Changing a minibinder for 6,7-dimethyl-8-ribityllumazine synthase

The target is 6,7-dimethyl-8-ribityllumazine synthase from bacteria.

Target sequence: MRRENSFGNDFEEFNEKLKICIVSAPYYRDITDNLIRGAVNVLNEIKSTMEIVEVSGALEIPTAIKLMEKEFDGFIAVGCVIRGETTHYEIVSTESSRGLTNLGLEKICIGNAILTVENRLQAEERADPKIFDKGGEACNALLGIIKIKKRGD

Starting binder sequence, the first incumbent: QDQLYLQFALLRHYIIRMLERFLEAVEDGDGEEAEEYGELALENAEVYYRNYRRNYRREYYEGEYEEEYYQ

Folding the sequences together gives this model.
């Protein structure tokens, strides 16, 4: 029997085990922990292995993914950048996102859960699996991208 | 430290669920599903053990030299 998760994906049709790596820049650990919980809630519904790797900051996430690209079927980038608490908010948010986009065009499957927000309350709400669940959302986006990749080869 | 604890808790939960599904598949006579869930449990247990060894080695170094052998 096949089930859809809360985001409408059905990956039991693949009938393949997926190796997934969560790459986390846990500067705001309570926020990134919630993003990870949301992502793992989705991974619990599929046949996968999951591994968590920490890096020092959001700018390191694309490089870490590139270095591990052959070890995993997909990645979830986890982080949080809050305006006004980071001297270079625009640079960190823009360049981390650009790095992930470039890797995606190289056929590396990535779900983006790096929050870029104006304040901590926004981060908390977006990370909370019971509210906006951006970690779960990013995981489902990843699974959708993996599905596309496996169709097209 | 808190990240390592979370990873252990999440992986442990997933492993237990895979073992439960394995046992259900065995009871249902579905050998292919039983093999698949059993393999998933083992593969995730290997990740768990690898991360546990890394954490144990760190704590062993810090604990034995600084806290457990004499203050």
């Amino acid at each position: 029997m096949r089930r859809e998760n809360s985001f409408g994906n059905d990956f039991e049709e693949f009938n393949e085990k997926l190796k997934i790596c969560i790459v986390s820049a846990p500067y705001y650990r309570d926020i990134t922990d919630n993003l990870i919980r949301g992502a793992v809630n989705v991974l619990n519904e599929i046949k996968s292995t999951m591994e968590i790797v920490e890096v020092s900051g959001a700018l390191e996430i694309p490089t870490a993914i590139k270095l591990m690209e052959k070890e995993f079927d997909g990645f979830i980038a986890v982080g949080c950048v809050i305006r006004g608490e980071t001297t270079h908010y625009e640079i960190v948010s823009t360049e981390s996102s650009r790095g992930l986009t470039n890797l995606g065009l190289e056929k590396i499957c990535i779900g983006n859960a790096i929050l870029t927000v104006e304040n901590r309350l926004q981060a908390e709400e977006r990370a909370d699996p019971k509210i906006f669940d951006k970690g779960g959302e990013a995981c489902n986006a990843l699974l959708g991208i993996i599905k596309i990749k496996k169709r097209g080869d | 430290q808190d990240q390592l604890y979370l990873q252990f808790a999440l992986l442990r939960h997933y492993i237990i669920r895979m073992l439960e599904r394995f046992l259900e598949a065995v009871e249902d006579g579905d050998g292919e599903e039983a093999e698949e869930y059993g393999e998933l449990a083992l593969e995730n247990a290997e990740v768990y053990y690898r991360n546990y060894r890394r954490n144990y080695r760190r704590e062993y170094y810090e604990g034995e030299y600084e806290e457990e052998y004499y203050q």

The structures and the verdicts on binding are all computed; none of them has been measured.

1. Round 1 makes two changes in the binder's second helix, E39P and R50E. Together they are predicted to diminish binding greatly, so the starting design remains the incumbent. In that design, E39 forms a salt bridge with the target's K17, and R50 forms one with the target's E51. The changed complex has no reliable modelled interface, so its new contacts can't be read. Proline tends to disrupt a helix, and E50 would set a negative charge against E51; either could contribute, and the round doesn't separate them.

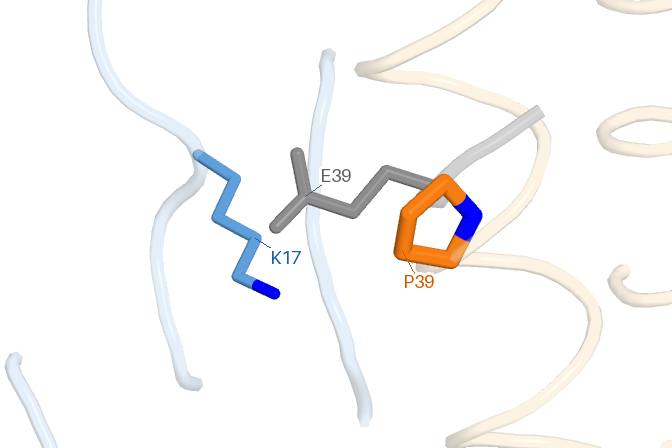
E39P beside the target's K17, with the old side chain in gray, the new one in orange and the target's residue in blue. Here and below, any dashes link polar atoms that lie close in one sampled model; the description keeps to bonds found in a majority of the models.

2. Round 2 changes one residue in the binder's first helix, L6F. It is predicted to be harmless, leaving affinity about where it was, and the incumbent stays. L6 packs against the target's D33, I36 and R37, and F6 packs against the same three. Nearby, Y14 picks up contacts with the target's L43 while L10 loses its packing on V40. The likely reading is that this patch accepts either a branched or an aromatic hydrophobic side chain.

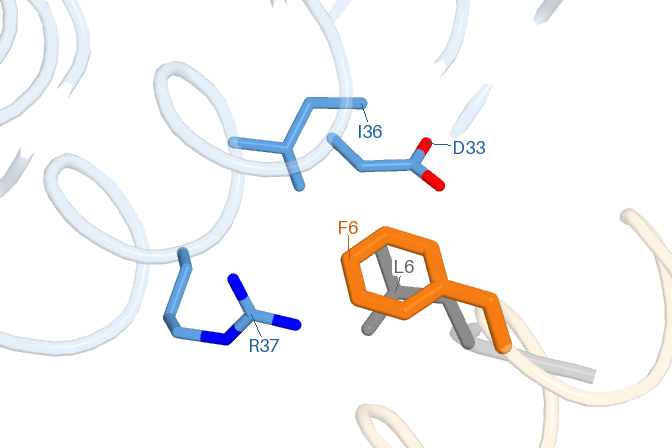
L6F with the target's D33, I36 and R37.

3. Round 3 is Q3R, near the start of the binder's first helix. The change is expected to leave affinity essentially unaltered, and the incumbent is kept. Q3 hydrogen-bonds to the target's R29 and packs on E54. R3 forms a salt bridge with E54 but also brings a second positive charge close to R29. That attraction and repulsion may roughly cancel.

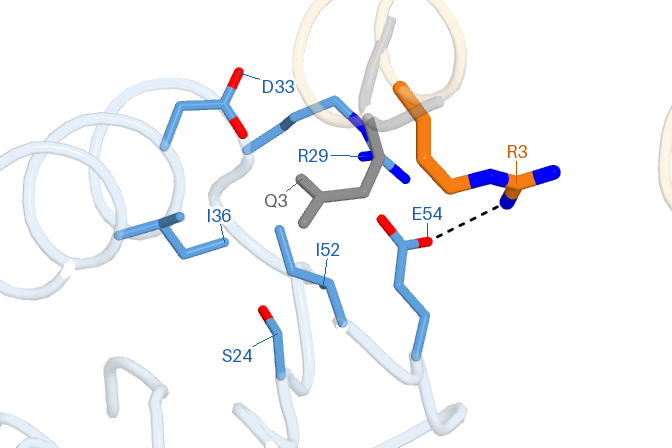
Q3R with the target's R29 and E54, and S24, D33, I36 and I52 around them.

4. Round 4 combines L6E in the first helix with E36K and E39I in the second. The triple variant is expected to be a much weaker binder, and the incumbent stands. Before the changes, L6 packs on the target's D33, I36 and R37, E36 forms a salt bridge with K47, and E39 forms one with K17. No dependable interface is modelled afterwards. K36 would face K47 with like charge, and I39 has no charge to offer K17, which may explain part of the loss; the share of each change is unknown.

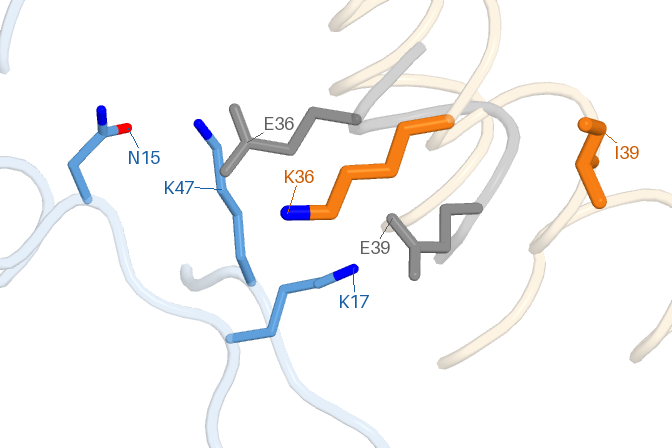
E36K and E39I laid onto the earlier design's pose, with the target's N15, K17 and K47.

5. Round 5 pairs Y14F in the first helix with E36M in the second. This pair is predicted to be harmless, with no real gain either, so the incumbent is unchanged. Y14 packs on the target's N44, S48 and M50, and its side chain hydrogen-bonds to the backbone of I46 and S48. F14 gives up those hydrogen bonds but also packs on L43 and T49. M36 still packs on K47 without the salt bridge. Added hydrophobic packing may offset the lost polar contacts.

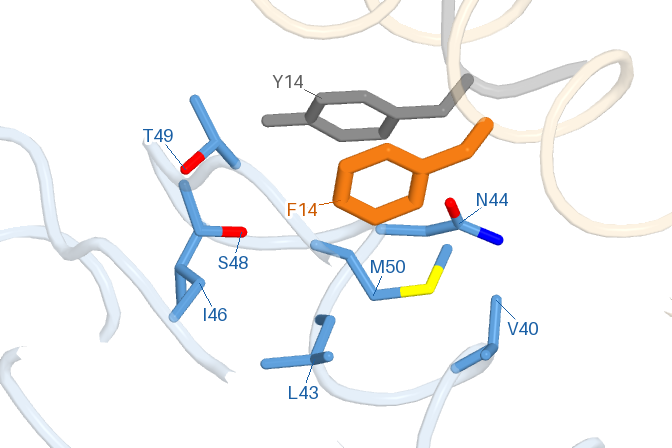
Y14F with the target's L43, N44, S48, T49 and M50, and V40 and I46 nearby.

6. Round 6 joins R17K in the first helix to E43P in the second. Binding is predicted to be far weaker, and the incumbent carries on. The binder's R17 packs on the target's N44 and forms a salt bridge with E45, while E43 forms a salt bridge with the target's K17 and packs on T49. The model of the variant gives no interface worth interpreting. R17K preserves the positive charge, whereas E43P removes a negative one and puts proline within a helix, so E43P is the likelier culprit, though this round can't prove it.

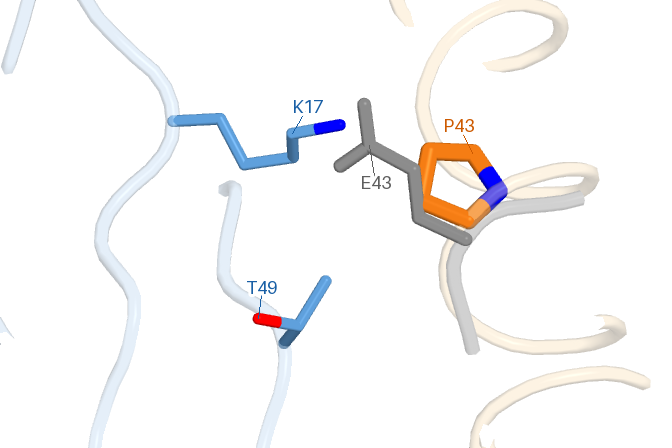
E43P with the target's K17 and T49.

7. Round 7 tests N44D alone, in the middle of the binder's second helix. This change is predicted to be very harmful, and the incumbent is retained. The side chain of N44 hydrogen-bonds to the backbone of the target's S48 and M50, and it packs on T49. With D44, the model no longer settles on a clear interface. The two side chains are close in size, so the likely problem is the exchange of a neutral amide for a negative charge, which may not suit the same backbone partners.

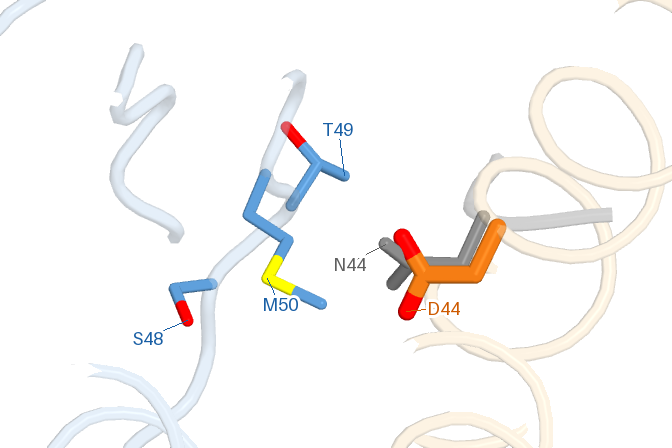
N44D with the target's S48, T49 and M50.

8. Round 8 returns to R17K, now alongside V47R in the second helix. The variant is predicted to bind more weakly, and the incumbent holds. R17 has the contacts described in round 6, and V47 packs on the target's E51. The new interface isn't modelled with any certainty. An arginine near acidic E51 looks acceptable on charge alone, so the known contacts don't explain the loss.

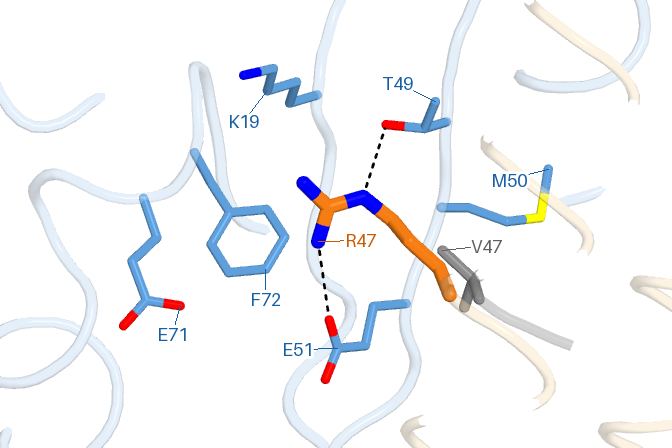
V47R with the target's E51, and K19, T49, M50, E71 and F72 around it.

9. Round 9 makes Q7Y in the first helix and E33D in the second. The pair is expected to enhance affinity, and this variant becomes the incumbent. Q7 packs on the target's I52 and hydrogen-bonds to its backbone. Y7 packs on M50, E51 and I52, with its side-chain hydrogen bond now to the backbone of M50. Residue 33 has no steady contact with the target before or after. The larger aromatic side chain, covering more of the strand, is a plausible source of the gain, although E33D was not tested separately.

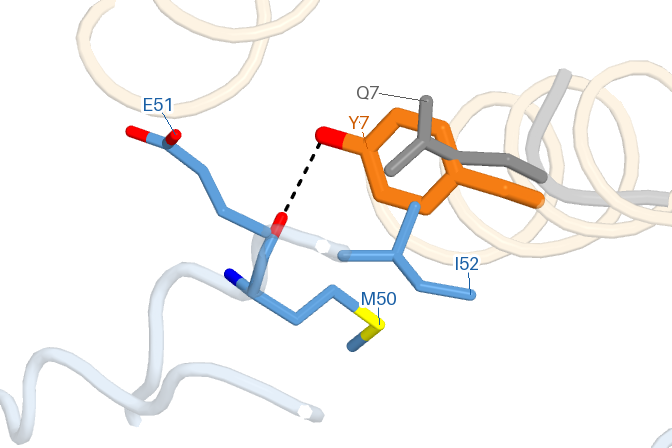
Q7Y with the target's M50, E51 and I52.

10. Round 10 is Y14M, a single change on the new incumbent. It is predicted to boost binding, and the variant is carried forward. Y14 packs on the target's N44 and M50 and hydrogen-bonds to the backbone of I46 and S48. M14 loses those hydrogen bonds and packs on L43, S48, T49 and M50. F14 made similar contacts in round 5 without a gain, so packing here is not a full explanation. The binder also shifts on the target, which may matter.

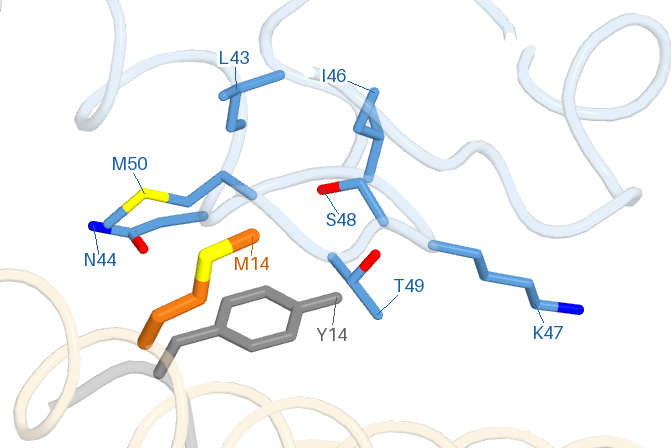
Y14M with the target's L43, S48, T49 and M50, and N44, I46 and K47 nearby.

11. Round 11 places two phenylalanines in the first helix, L6F and M18F. Together they are expected to reduce affinity, so the round 10 design remains the incumbent. F6 keeps L6's packing on the target's D33 and R37. M18 packs on N44, while F18 moves to I46 and K47; M14 loses T49, and R21 loses its hydrogen bond to the backbone of E45. The bulkier F18 may disturb its neighbors, but the two changes aren't separated.

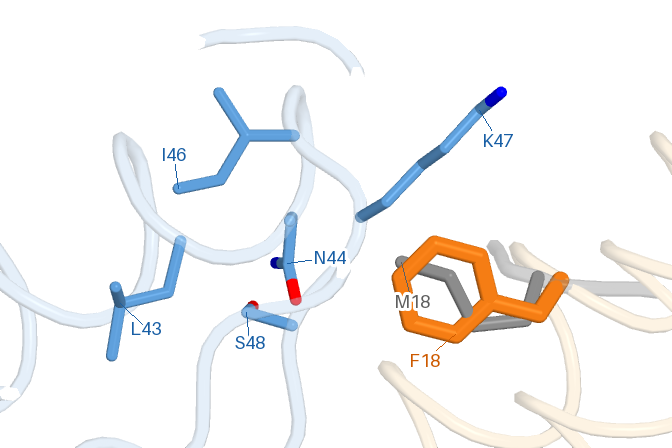
M18F with the target's N44, I46 and K47, and L43 and S48 nearby.

12. Round 12 makes D33E and L40F, both in the second helix. The result is predicted to be a far weaker binder, and the incumbent is kept. In the shifted pose, the binder's D33 forms a salt bridge with the target's K47; E33, with the same charge but a longer side chain, makes no steady contact. L40 packs on K17, K47 and S48, and F40 loses S48. A poorer fit of both larger side chains is a reasonable inference.

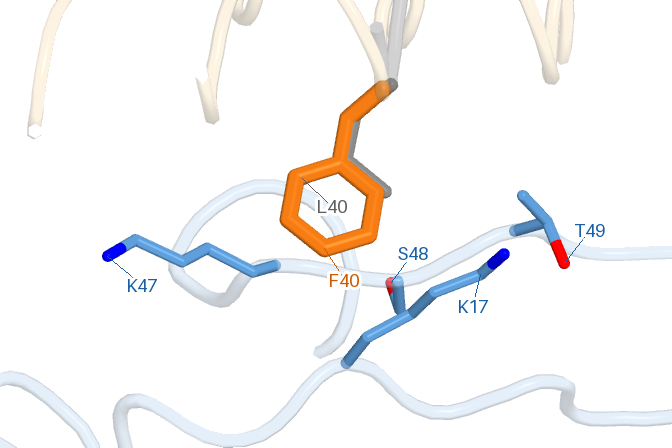
L40F with the target's K17, K47 and S48, and T49 nearby.

13. Round 13 combines Q3G and R17K in the first helix with N51V in the second. The variant is predicted to bind more tightly, and it becomes the incumbent. Q3 packs on the target's R29 and hydrogen-bonds to E54, whereas G3 has only marginal contact with either. The binder's K17 still packs on N44 but loses the salt bridge with E45. Residue 51 has no steady contact in either version. R21 gains a hydrogen bond to the backbone of N44, yet the contacts as a whole don't clearly explain the improvement.

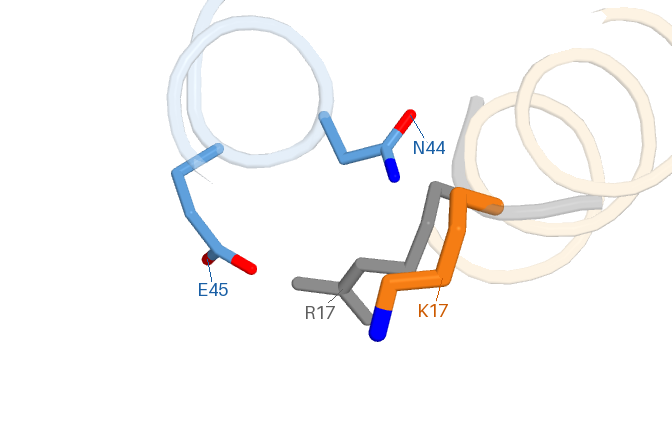
R17K with the target's N44 and E45.

14. Round 14 changes three charged residues in the second helix: D33N, E36R and R50L. This set is predicted to be severely harmful, and the incumbent survives. D33 and E36 both form salt bridges with the target's K47, and R50 forms one with E51. The variant yields no interface that can be trusted. All three changes remove a favorable charge, and R36 would also repel K47, which is probably enough to account for the direction of the result.

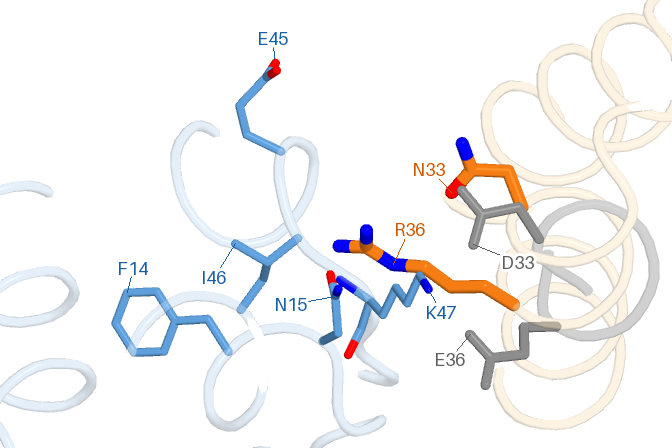
E36R and D33N laid onto the earlier design's pose, with the target's K47, and F14, N15, E45 and I46 nearby.

15. Round 15 makes E43V and R50Q, again in the second helix. Binding is predicted to diminish greatly, and the incumbent stays in place. V43 still packs on the target's T49 but can't keep E43's salt bridge with K17. Q50 makes no steady contact where R50 paired with E51. Loss of the two salt bridges is the likely cause, with their separate contributions unresolved.

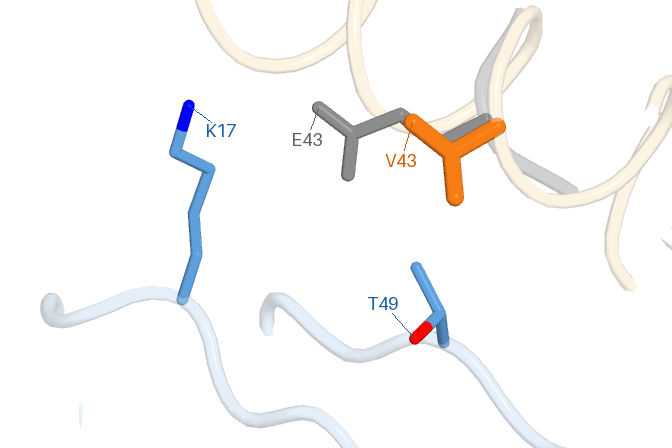
E43V with the target's K17 and T49.

16. Round 16 pairs D2K with Y7F, both in the first helix. The variant is expected to be a weaker binder, so the incumbent is unchanged. D2 has little contact with the target's R29, while K2 packs on it despite the like charge. F7 packs on M50, E51 and I52 but lacks Y7's hydrogen bond to the backbone of I52. Charge repulsion and the lost hydroxyl are both plausible reasons.

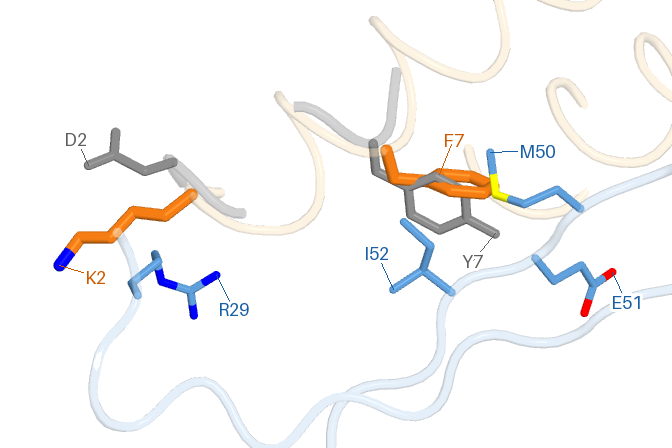
Y7F and D2K with the target's R29, M50, E51 and I52.

17. Round 17 makes E36D and V47I in the second helix. The pair is predicted to be helpful, and the variant takes over as the incumbent. D36 keeps the salt bridge with the target's K47 and packs on K17 as well as K47. I47 packs on T49 in addition to E51, which V47 already touched. Keeping the acid while adding a little hydrophobic bulk may explain the gain, but either change could dominate.

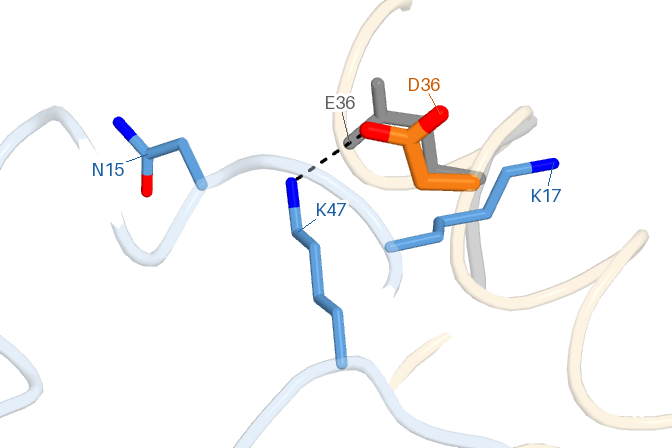
E36D with the target's K17 and K47, and N15 nearby.

The round 17 design is the overall best, and it is predicted to bind far more tightly than the starting binder.

Final binder sequence: QDGLYLYFALLRHMIIKMLERFLEAVEDGDGEDAEDYGELALENAEIYYRVYRRNYRREYYEGEYEEEYYQ

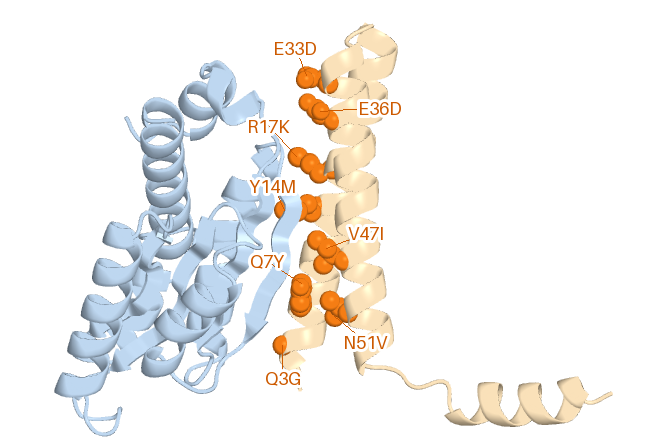
The whole final complex, with the target in pale blue, the binder in pale orange and the side chains that differ from the start as orange spheres.

What the predictions favor is a second helix whose charges complement the target. The target's K17 and K47 call for acids: E39 and E43 face K17, while D33 and D36 face K47. Every replacement tried at 39 or 43 falls in a losing combination. Position 36 tolerates methionine in one pairing, but lysine and arginine appear only in heavy losses. At 33, aspartate looks better placed than glutamate or asparagine. The target's E51 favors R50, since glutamate, leucine and glutamine there all accompany large losses. These come from combined changes, so the cost of each alone remains uncertain.

The clearest single requirement is N44, whose neutral amide meets the backbone of S48 and M50; aspartate there should be avoided. Beside it, L40 and I47 supply hydrophobic packing, and the trials give no support for phenylalanine at 40 or arginine at 47.

On the first helix, position 6 wants a hydrophobic side chain, with leucine or phenylalanine about equal when tested alone. Position 7 favors tyrosine, which combines an aromatic ring with a polar group. Methionine at 14 is predicted to be better than tyrosine. Position 17 can carry lysine in place of arginine, and position 3 is permissive, accepting even glycine in an improved combination. Extra positive charge near the target's R29 brings no predicted benefit.